Editing a minibinder against a Bdellovibrionales four helix bundle protein

Target: MNLEWEMSKFRTLDLAIEYYSLIERIKLPHHLREQIPRAASSVSLNLAEGNAKLSYLDKKRIYQIALGSFRESQTILKLGRVEDREVERVADHLGACLYKLTTFQVPNKQKSPSP

Starting binder: DNEELLEVFEEMDEIEFMISNARTERQARAALAAIRRLKARIERFLASGSASEEIRDFLRNFLKVLRYEEEDTRDFIRRVRRKKAEGGEGAEEQ

The two are predicted to dock like this:
Amino acid sequence: MNLEWEMSKFRTLDLAIEYYSLIERIKLPHHLREQIPRAASSVSLNLAEGNAKLSYLDKKRIYQIALGSFRESQTILKLGRVEDREVERVADHLGACLYKLTTFQVPNKQKSPSP
Amino acid sequence: DNEELLEVFEEMDEIEFMISNARTERQARAALAAIRRLKARIERFLASGSASEEIRDFLRNFLKVLRYEEEDTRDFIRRVRRKKAEGGEGAEEQ
Repeated sequence: MNLEWEMSKFRTLDLAIEYYSLIERIKLPHHLREQIPRAASSVSLNLAEGNAKLSYLDKKRIYQIALGSFRESQTILKLGRVEDREVERVADHLGACLYKLTTFQVPNKQKSPSP
Repeated sequence: DNEELLEVFEEMDEIEFMISNARTERQARAALAAIRRLKARIERFLASGSASEEIRDFLRNFLKVLRYEEEDTRDFIRRVRRKKAEGGEGAEEQ
């Protein structure tokens, strides 16, 4: 994520990919290790899909799914009692970005988005 | 207020563009300055007591994002400085 900003115009996606990479290296009980990749990868996949949407409402809907998947992955880490400083930092950053994407509504520069 | 929120979001977009396109120390320092200005603007706005609690919560979250972006930008500057020093030392030895 750091010096590779030019690889993606969507920095939140790069952060989600970093989060996934960190999770792959975390030690977890077997059953949690089998569950967390789906939740963690879903964050990146939904961010990419939302980024490709043209409609604000479609973007918001997809980003809400990403936030939900992120929260699921956080719960799995809590269940596994994961205490990793780098994971915690990246998760805190990613969570703030996801919150922004799902609660932030950019006013239309051309006034209202009415029909 | 809608106009204030629009200005904040426009500054945030500008900062994201600056960071995404920064390749030199000068460009990264410009981004860092912009981040610091926006943080101060948001902090002043929050101190004024204006706007709904929902908007204020959103802006507090923005400050967290900006803090992380500031850290990343400073790390980038350190790496660019190190690379320049290594290249300069190598050139002098040659």

All structures and changes in binding described here are predictions, not measurements.

1. True or false: compared with the starting binder, Y68K changes predicted binding very little. Prediction: False; binding deteriorates sharply. Y68, on the binder's third helix, lies against target R89, D92 and H93 and hydrogen-bonds to D92. With lysine there, no reliable complex emerges. A flexible, charged chain probably cannot replace the ring's broad surface.

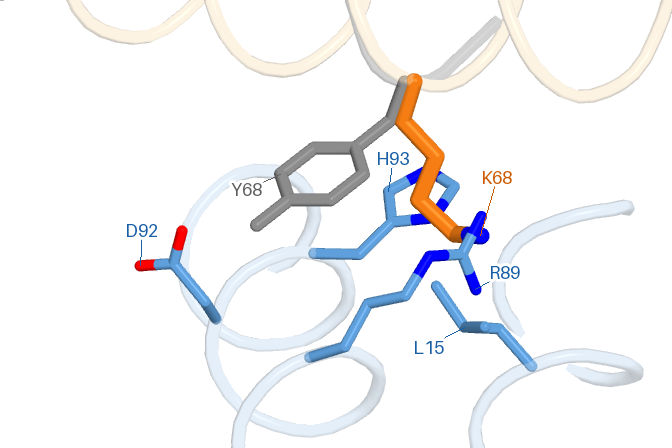
Y68K overlaid on the earlier pose, with the old side chain gray, the new one orange, and target L15, R89, D92 and H93 blue. These views use one predicted model apiece and draw its polar contacts as dashes; only those that persist from model to model count as bonds in the text.

2. Is it true that K64R+E69R would leave predicted binding unaffected? Prediction: No, binding would drop steeply. In the parent sequence, the best design so far, these third-helix residues form salt bridges: K64 with target D92, and E69 with target R11. The variant has no dependable pose. Arginine at 69 could repel R11, though the two edits cannot be judged separately.

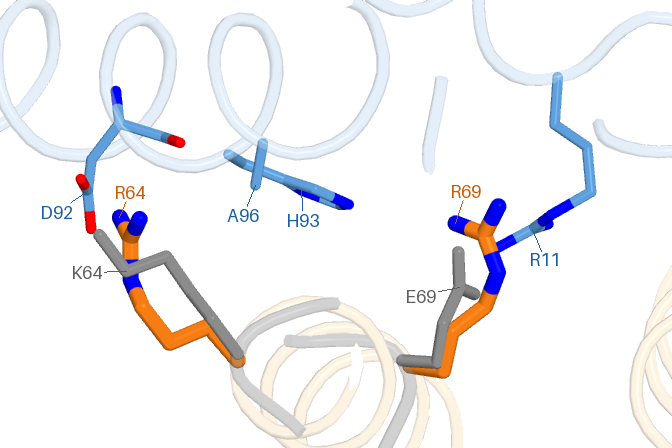
K64R+E69R overlaid on the earlier pose, with target R11, D92, H93 and A96.

3. Indicate whether I19Y+N61T+F76K raises, lowers, or preserves predicted binding. Prediction: Lowers it greatly. Binder I19, on the first helix, rests against target R11. On the third helix, N61 touches target A96 and Y99 and hydrogen-bonds to the A96 backbone, while F76 has no steady contact. The variant cannot be placed confidently. Shorter threonine may miss that backbone bond, but any of the edits could contribute.

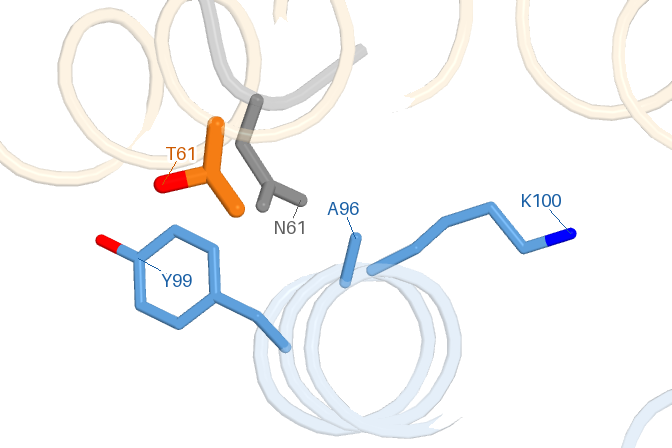
N61T with target A96, Y99 and K100.

4. Suppose someone swapped in E69V. Would that be an upgrade for predicted binding? Prediction: No, a major downgrade. Valine has no charge with which to continue E69's salt bridge to target R11, and no convincing complex forms. This lone edit suggests that an acid at binder position 69 matters.

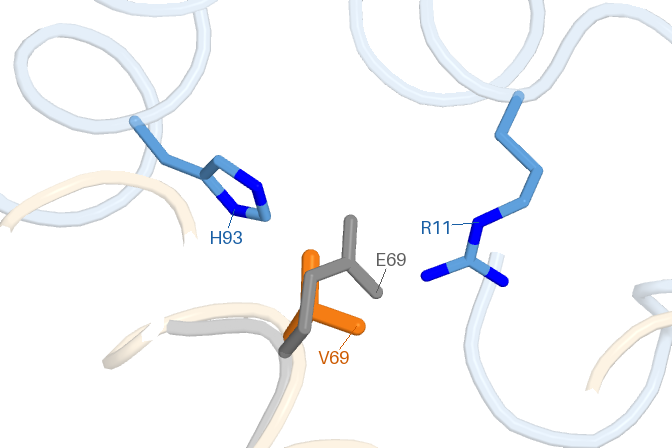
E69V overlaid on the earlier pose, with target R11 and H93.

5. True or false: compared with the parent sequence, Y68K+F76A changes predicted binding very little. Prediction: False; binding deteriorates severely. The binder again gives up the ring that covers target R89, D92 and H93, and its placement is uncertain. Y68K alone already has this effect, so the step says little about F76, which makes no steady contact here.

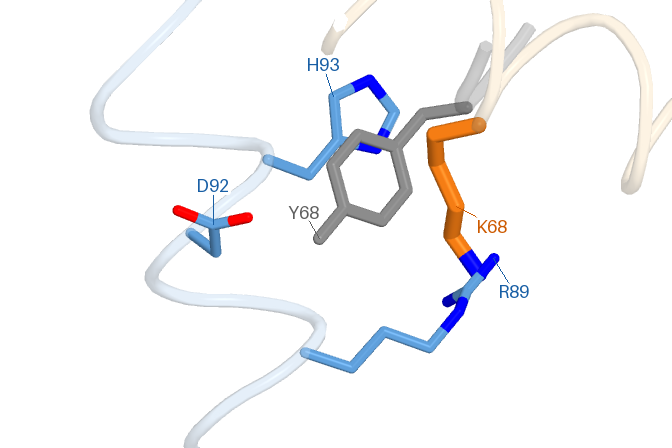
Y68K overlaid on the earlier pose, with target R89, D92 and H93.

6. Is it true that V65I would leave predicted binding unaffected? Prediction: No, binding would rise. V65, on the third helix, sits against target A96 and C97. Isoleucine keeps both contacts and also reaches target K100, so its extra carbon appears to fill spare room. Elsewhere, binder E69 settles against target R11 and binder F9 leaves target F104. V65I joins the parent sequence.

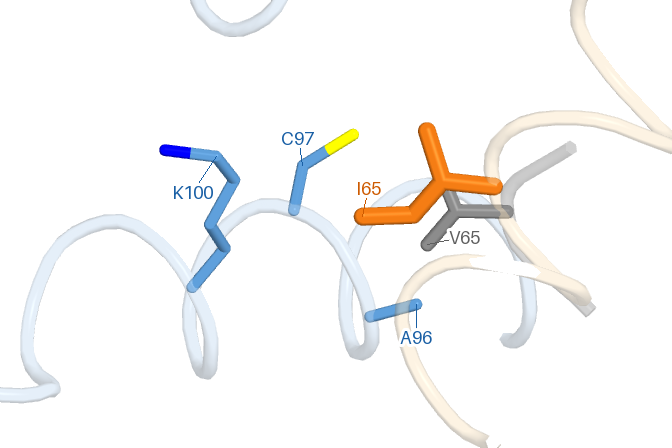
V65I with target A96, C97 and K100.

7. Indicate whether F9L+E71K+D72G raises, lowers, or preserves predicted binding. Prediction: Lowers it sharply. Binder F9, on the first helix, touches target V106 and P107. On the third helix, E71 pairs with target R89, and D72 with both R11 and R89. No trustworthy pose remains. Removing two acids beside arginines is a plausible cause, but the smaller side chain at 9 and glycine's tendency to loosen helices could also matter.

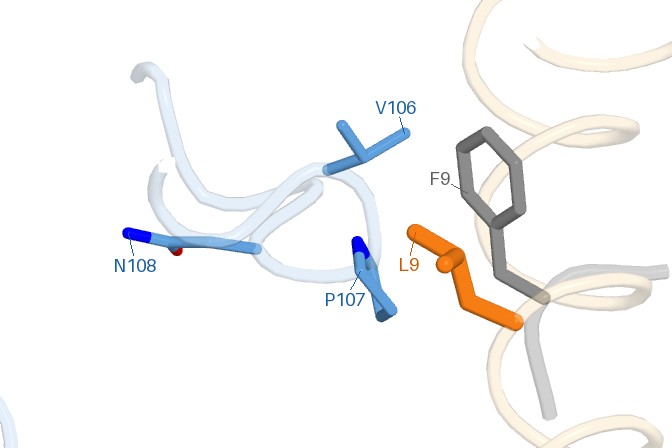
F9L overlaid on the earlier pose, with target V106, P107 and N108.

8. Suppose someone swapped in E69D. Would that be an upgrade for predicted binding? Prediction: No, a downgrade. Binder E69 forms a salt bridge with target R11 and a hydrogen bond with target H93, lying against both. Aspartate, one carbon shorter, pairs instead with target K100 in a different pose. Keeping the charge is apparently not enough to hold the arrangement in this parent sequence.

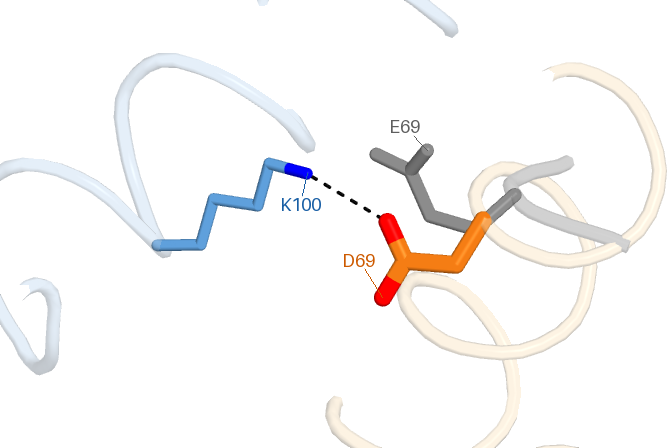
E69D with target K100, the old binder overlaid on the new pose.

9. True or false: compared with the parent sequence, K64I+E69A changes predicted binding very little. Prediction: False; binding deteriorates badly. Neither nonpolar replacement can form the salt bridges that binder K64 and E69 make with target D92 and R11, and the complex is poorly defined. This agrees with step 4, although K64I's share is unknown.

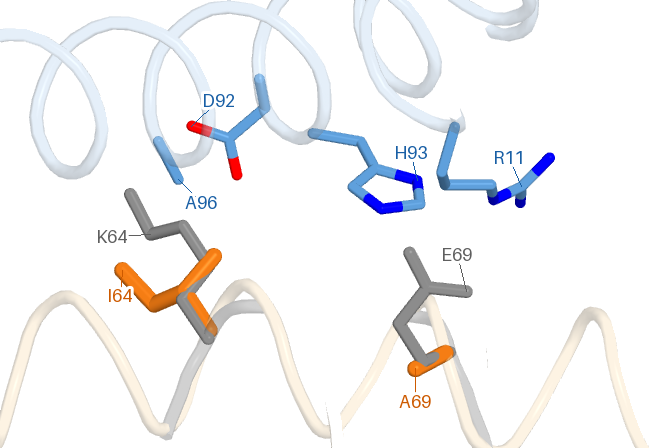
K64I+E69A overlaid on the earlier pose, with target R11, D92, H93 and A96.

10. Is it true that L6Q+Y68T would leave predicted binding unaffected? Prediction: No, binding would drop a long way. Binder L6, early in the first helix, touches target K109, while Y68 spans target R89, D92 and H93. The variant finds no reliable position. Threonine retains a hydroxyl but probably lacks tyrosine's reach and surface; L6Q may add to the loss.

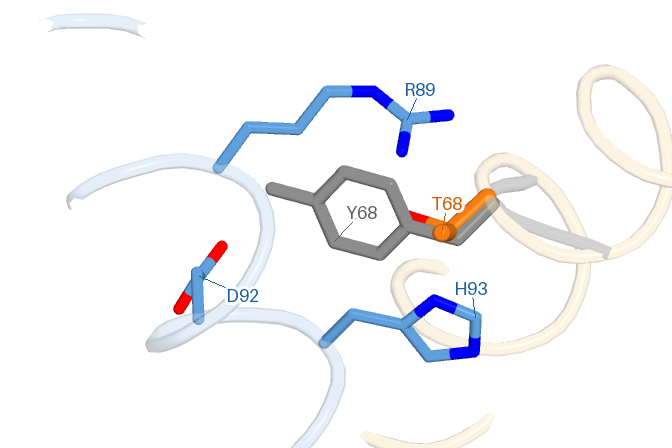
Y68T overlaid on the earlier pose, with target R89, D92 and H93.

11. Indicate whether N61V+I65V raises, lowers, or preserves predicted binding. Prediction: Lowers it greatly. Binder V61 still touches target A96 and Y99, but its side chain cannot hydrogen-bond to the A96 backbone. I65V undoes step 6, giving up that position's contact with target K100. The pose shifts, and binder E69 loses its hydrogen bond to target H93. New first-helix contacts with target R11, K100 and F104 apparently do not compensate.

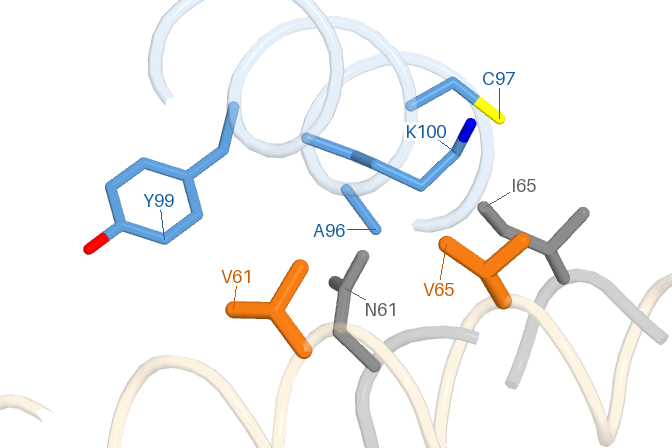
N61V+I65V with target A96, C97, Y99 and K100.

12. Suppose someone swapped in K64Q. Would that be an upgrade for predicted binding? Prediction: No, a downgrade. Glutamine stays against target A96 and hydrogen-bonds to both the side chain and backbone of target D92, but the salt bridge is gone. Binder F58 also loses contact with target K100. Neutral hydrogen bonds seem an incomplete substitute for lysine's charge pairing.

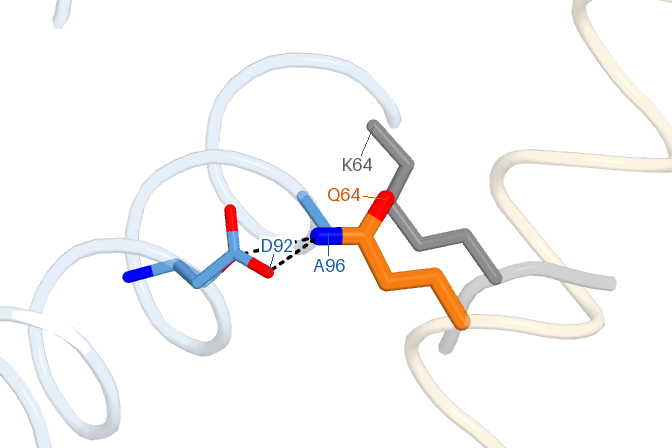
K64Q with target D92 and A96.

13. True or false: compared with the parent sequence, N21E+I65M changes predicted binding very little. Prediction: False; binding deteriorates sharply. N21, on the binder's first helix, has no steady contact, and glutamate there only grazes target K9. Methionine at 65 keeps target C97 but loses A96 and K100, while binder F9 regains target F104. A compact, branched side chain may fit better at 65, though N21E is not ruled out.

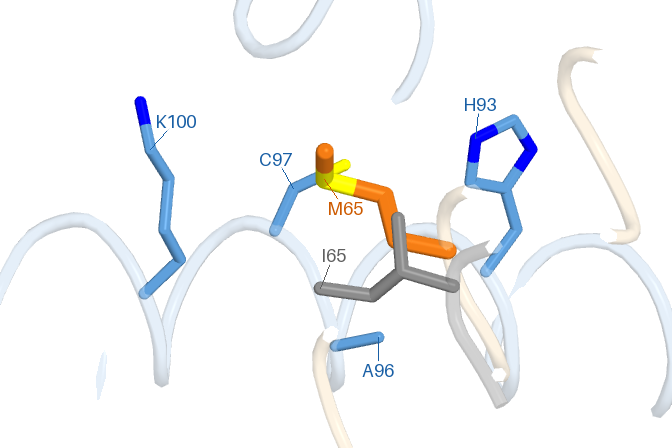
I65M with target H93, A96, C97 and K100.

14. Is it true that F9E+D13N+Y68R would leave predicted binding unaffected? Prediction: No, binding would drop heavily. The binder loses the F9 ring beside target V106 and P107 and the Y68 ring beside target R89, D92 and H93; D13 has no steady contact to lose. No credible pose results. Arginine at 68 might be repelled by R89, but its effect cannot be separated from the others.

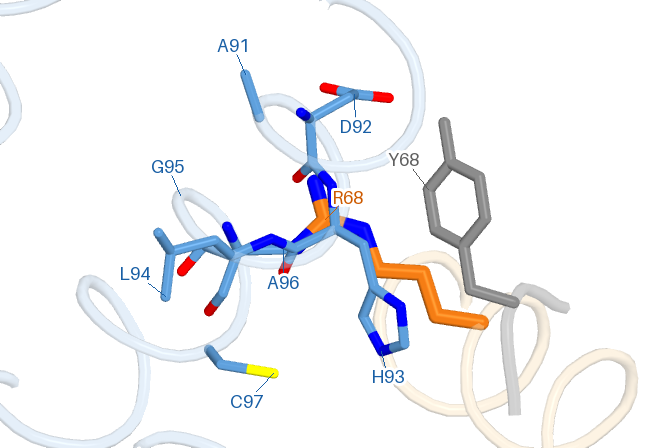
Y68R overlaid on the earlier pose, with target A91 through C97.

15. Indicate whether E16D+E69D raises, lowers, or preserves predicted binding. Prediction: Raises it. Binder position 16, on the first helix, switches its salt bridge from target K100 to target R11. D69 also pairs with R11, without glutamate's contacts to target H93. In the shifted pose, binder F9 and M12 meet K100 as F58 leaves it, and binder D72 parts from target R89. Since E69D alone is unfavorable, its value appears to depend on E16D, perhaps because the two short acids can share R11. Both edits are carried forward.

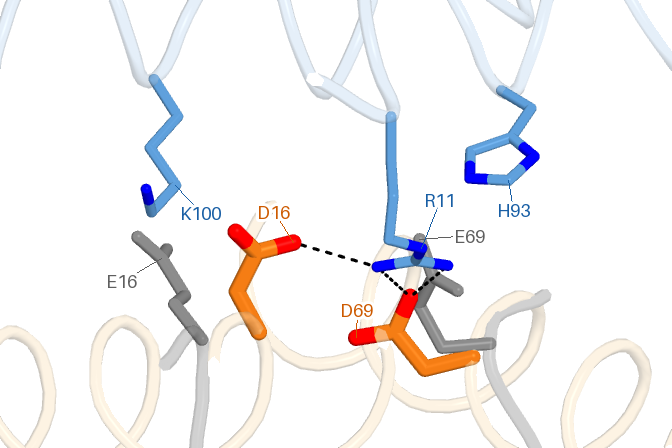
E16D+E69D with target R11, H93 and K100.

16. Suppose someone swapped in L5M. Would that be an upgrade for predicted binding? Prediction: No, more of a wash. L5, near the start of the binder's first helix, touches target F104, whereas methionine makes no lasting contact. That contact therefore seems to contribute little. The parent sequence keeps L5.

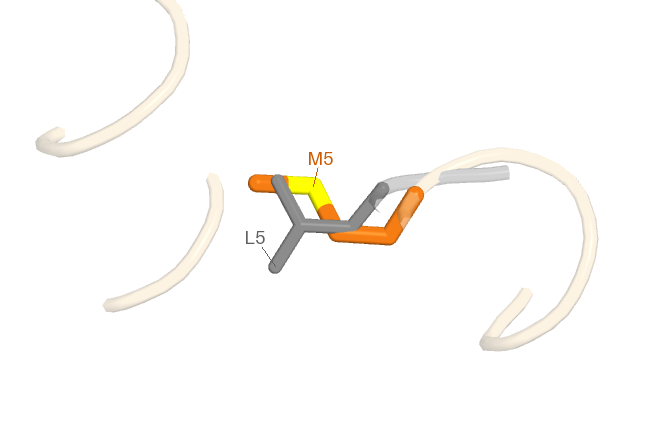
L5M, with the old binder overlaid on the new pose and no target residue close enough to draw.

17. True or false: compared with the parent sequence, I19D+F62W changes predicted binding very little. Prediction: False; binding deteriorates severely. Binder D19 trades isoleucine's packing against target R11 for a salt bridge. On the third helix, F62 touches target K100 and F104, but bulkier tryptophan retains only K100. As the pose shifts, binder D16 moves from R11 to K100, and binder F9 loses K100. Either edit may disturb the fit; a new salt bridge is no guarantee of a gain.

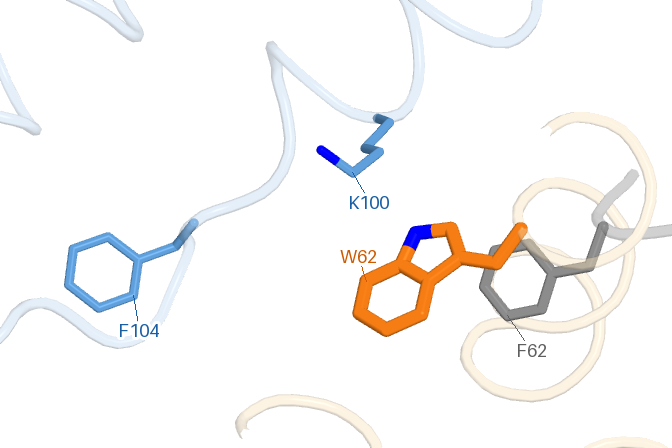
F62W with target K100 and F104.

18. Is it true that S20L would leave predicted binding unaffected? Prediction: No, binding would drop steeply. S20, on the binder's first helix, hydrogen-bonds to the backbone of target K9. Leucine loses that bond and lies against target M7 and R11 instead. A small polar side chain seems to suit this spot better than added hydrophobic bulk.

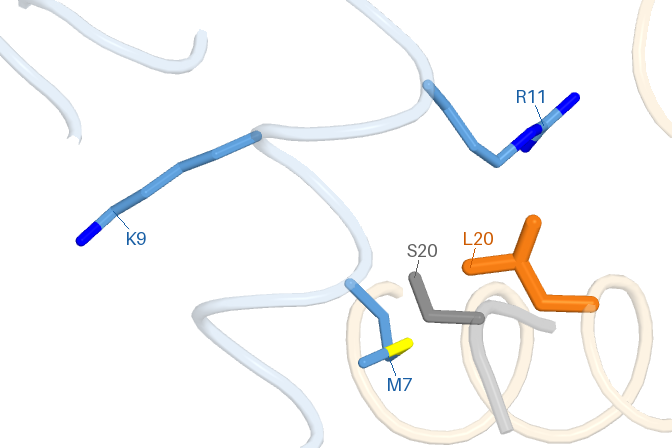
S20L with target M7, K9 and R11.

19. Indicate whether L5Y+E10A+F58H raises, lowers, or preserves predicted binding. Prediction: Raises it. On the binder's third helix, F58 touches target Y99, T103 and F104. Histidine keeps the first two and adds a hydrogen bond to Y99 as the pose shifts. Binder position 5 exchanges its contact with F104 for a faint one with T103, and position 10 has no steady contact before or after. The new hydrogen bond is a plausible explanation, but no edit is tested alone. All three are kept.

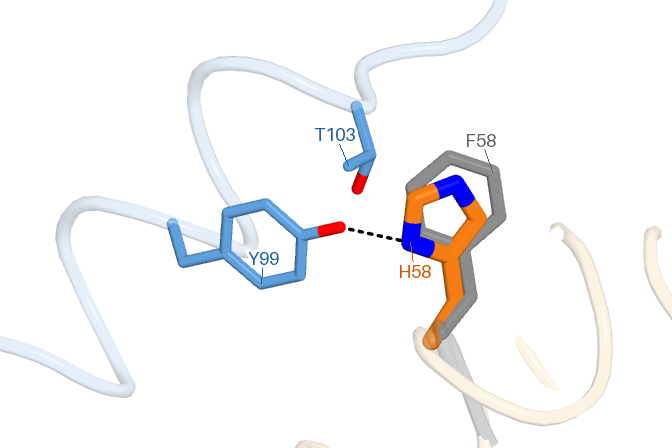
F58H with target Y99 and T103, the old binder overlaid on the new pose.

The best design overall carries L5Y+E10A+E16D+F58H+V65I+E69D. It is predicted to bind far better than the starting binder, with a confidently modelled interface.

Final binder: DNEEYLEVFAEMDEIDFMISNARTERQARAALAAIRRLKARIERFLASGSASEEIRDHLRNFLKILRYDEEDTRDFIRRVRRKKAEGGEGAEEQ

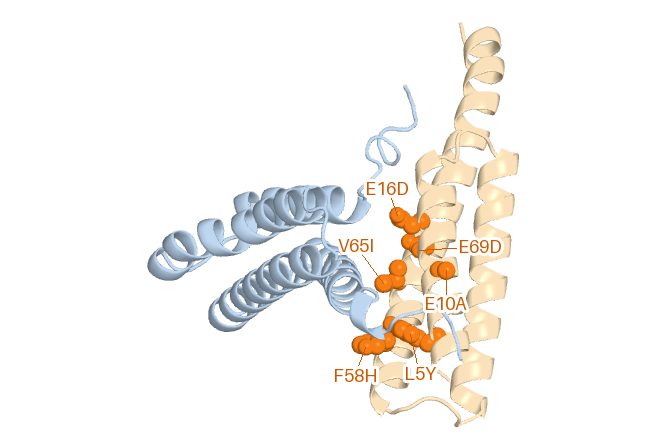
The whole final complex, with the target pale blue, the binder pale orange, and side chains that differ from the start as orange spheres.

The predictions favor a binder whose third helix lies along the target helix running from R89 to T103. Binder position 68 favors tyrosine, which covers target R89, D92 and H93 and hydrogen-bonds to D92. Position 64 favors lysine opposite D92, and 65 favors isoleucine against target A96, C97 and K100. With less certainty, because their edits come in groups, the predictions favor asparagine at 61 for the A96 backbone bond, histidine at 58 beside target Y99, and phenylalanine at 62 against K100.

Around target R11, the predictions favor aspartates at binder positions 16 and 69 together, with I19 packed alongside and a small polar residue at 20. The binder's first helix also surrounds target K100, with F9 and M12 lying against it and D13 forming a salt bridge. Binder F76 touches target W5 in the final model, though its value there is untested.

The changes to avoid, on these predictions, are removing the ring at binder position 68, the acid at 69 or the positive charge at 64, putting leucine at 20, and shortening E69 without also shortening E16.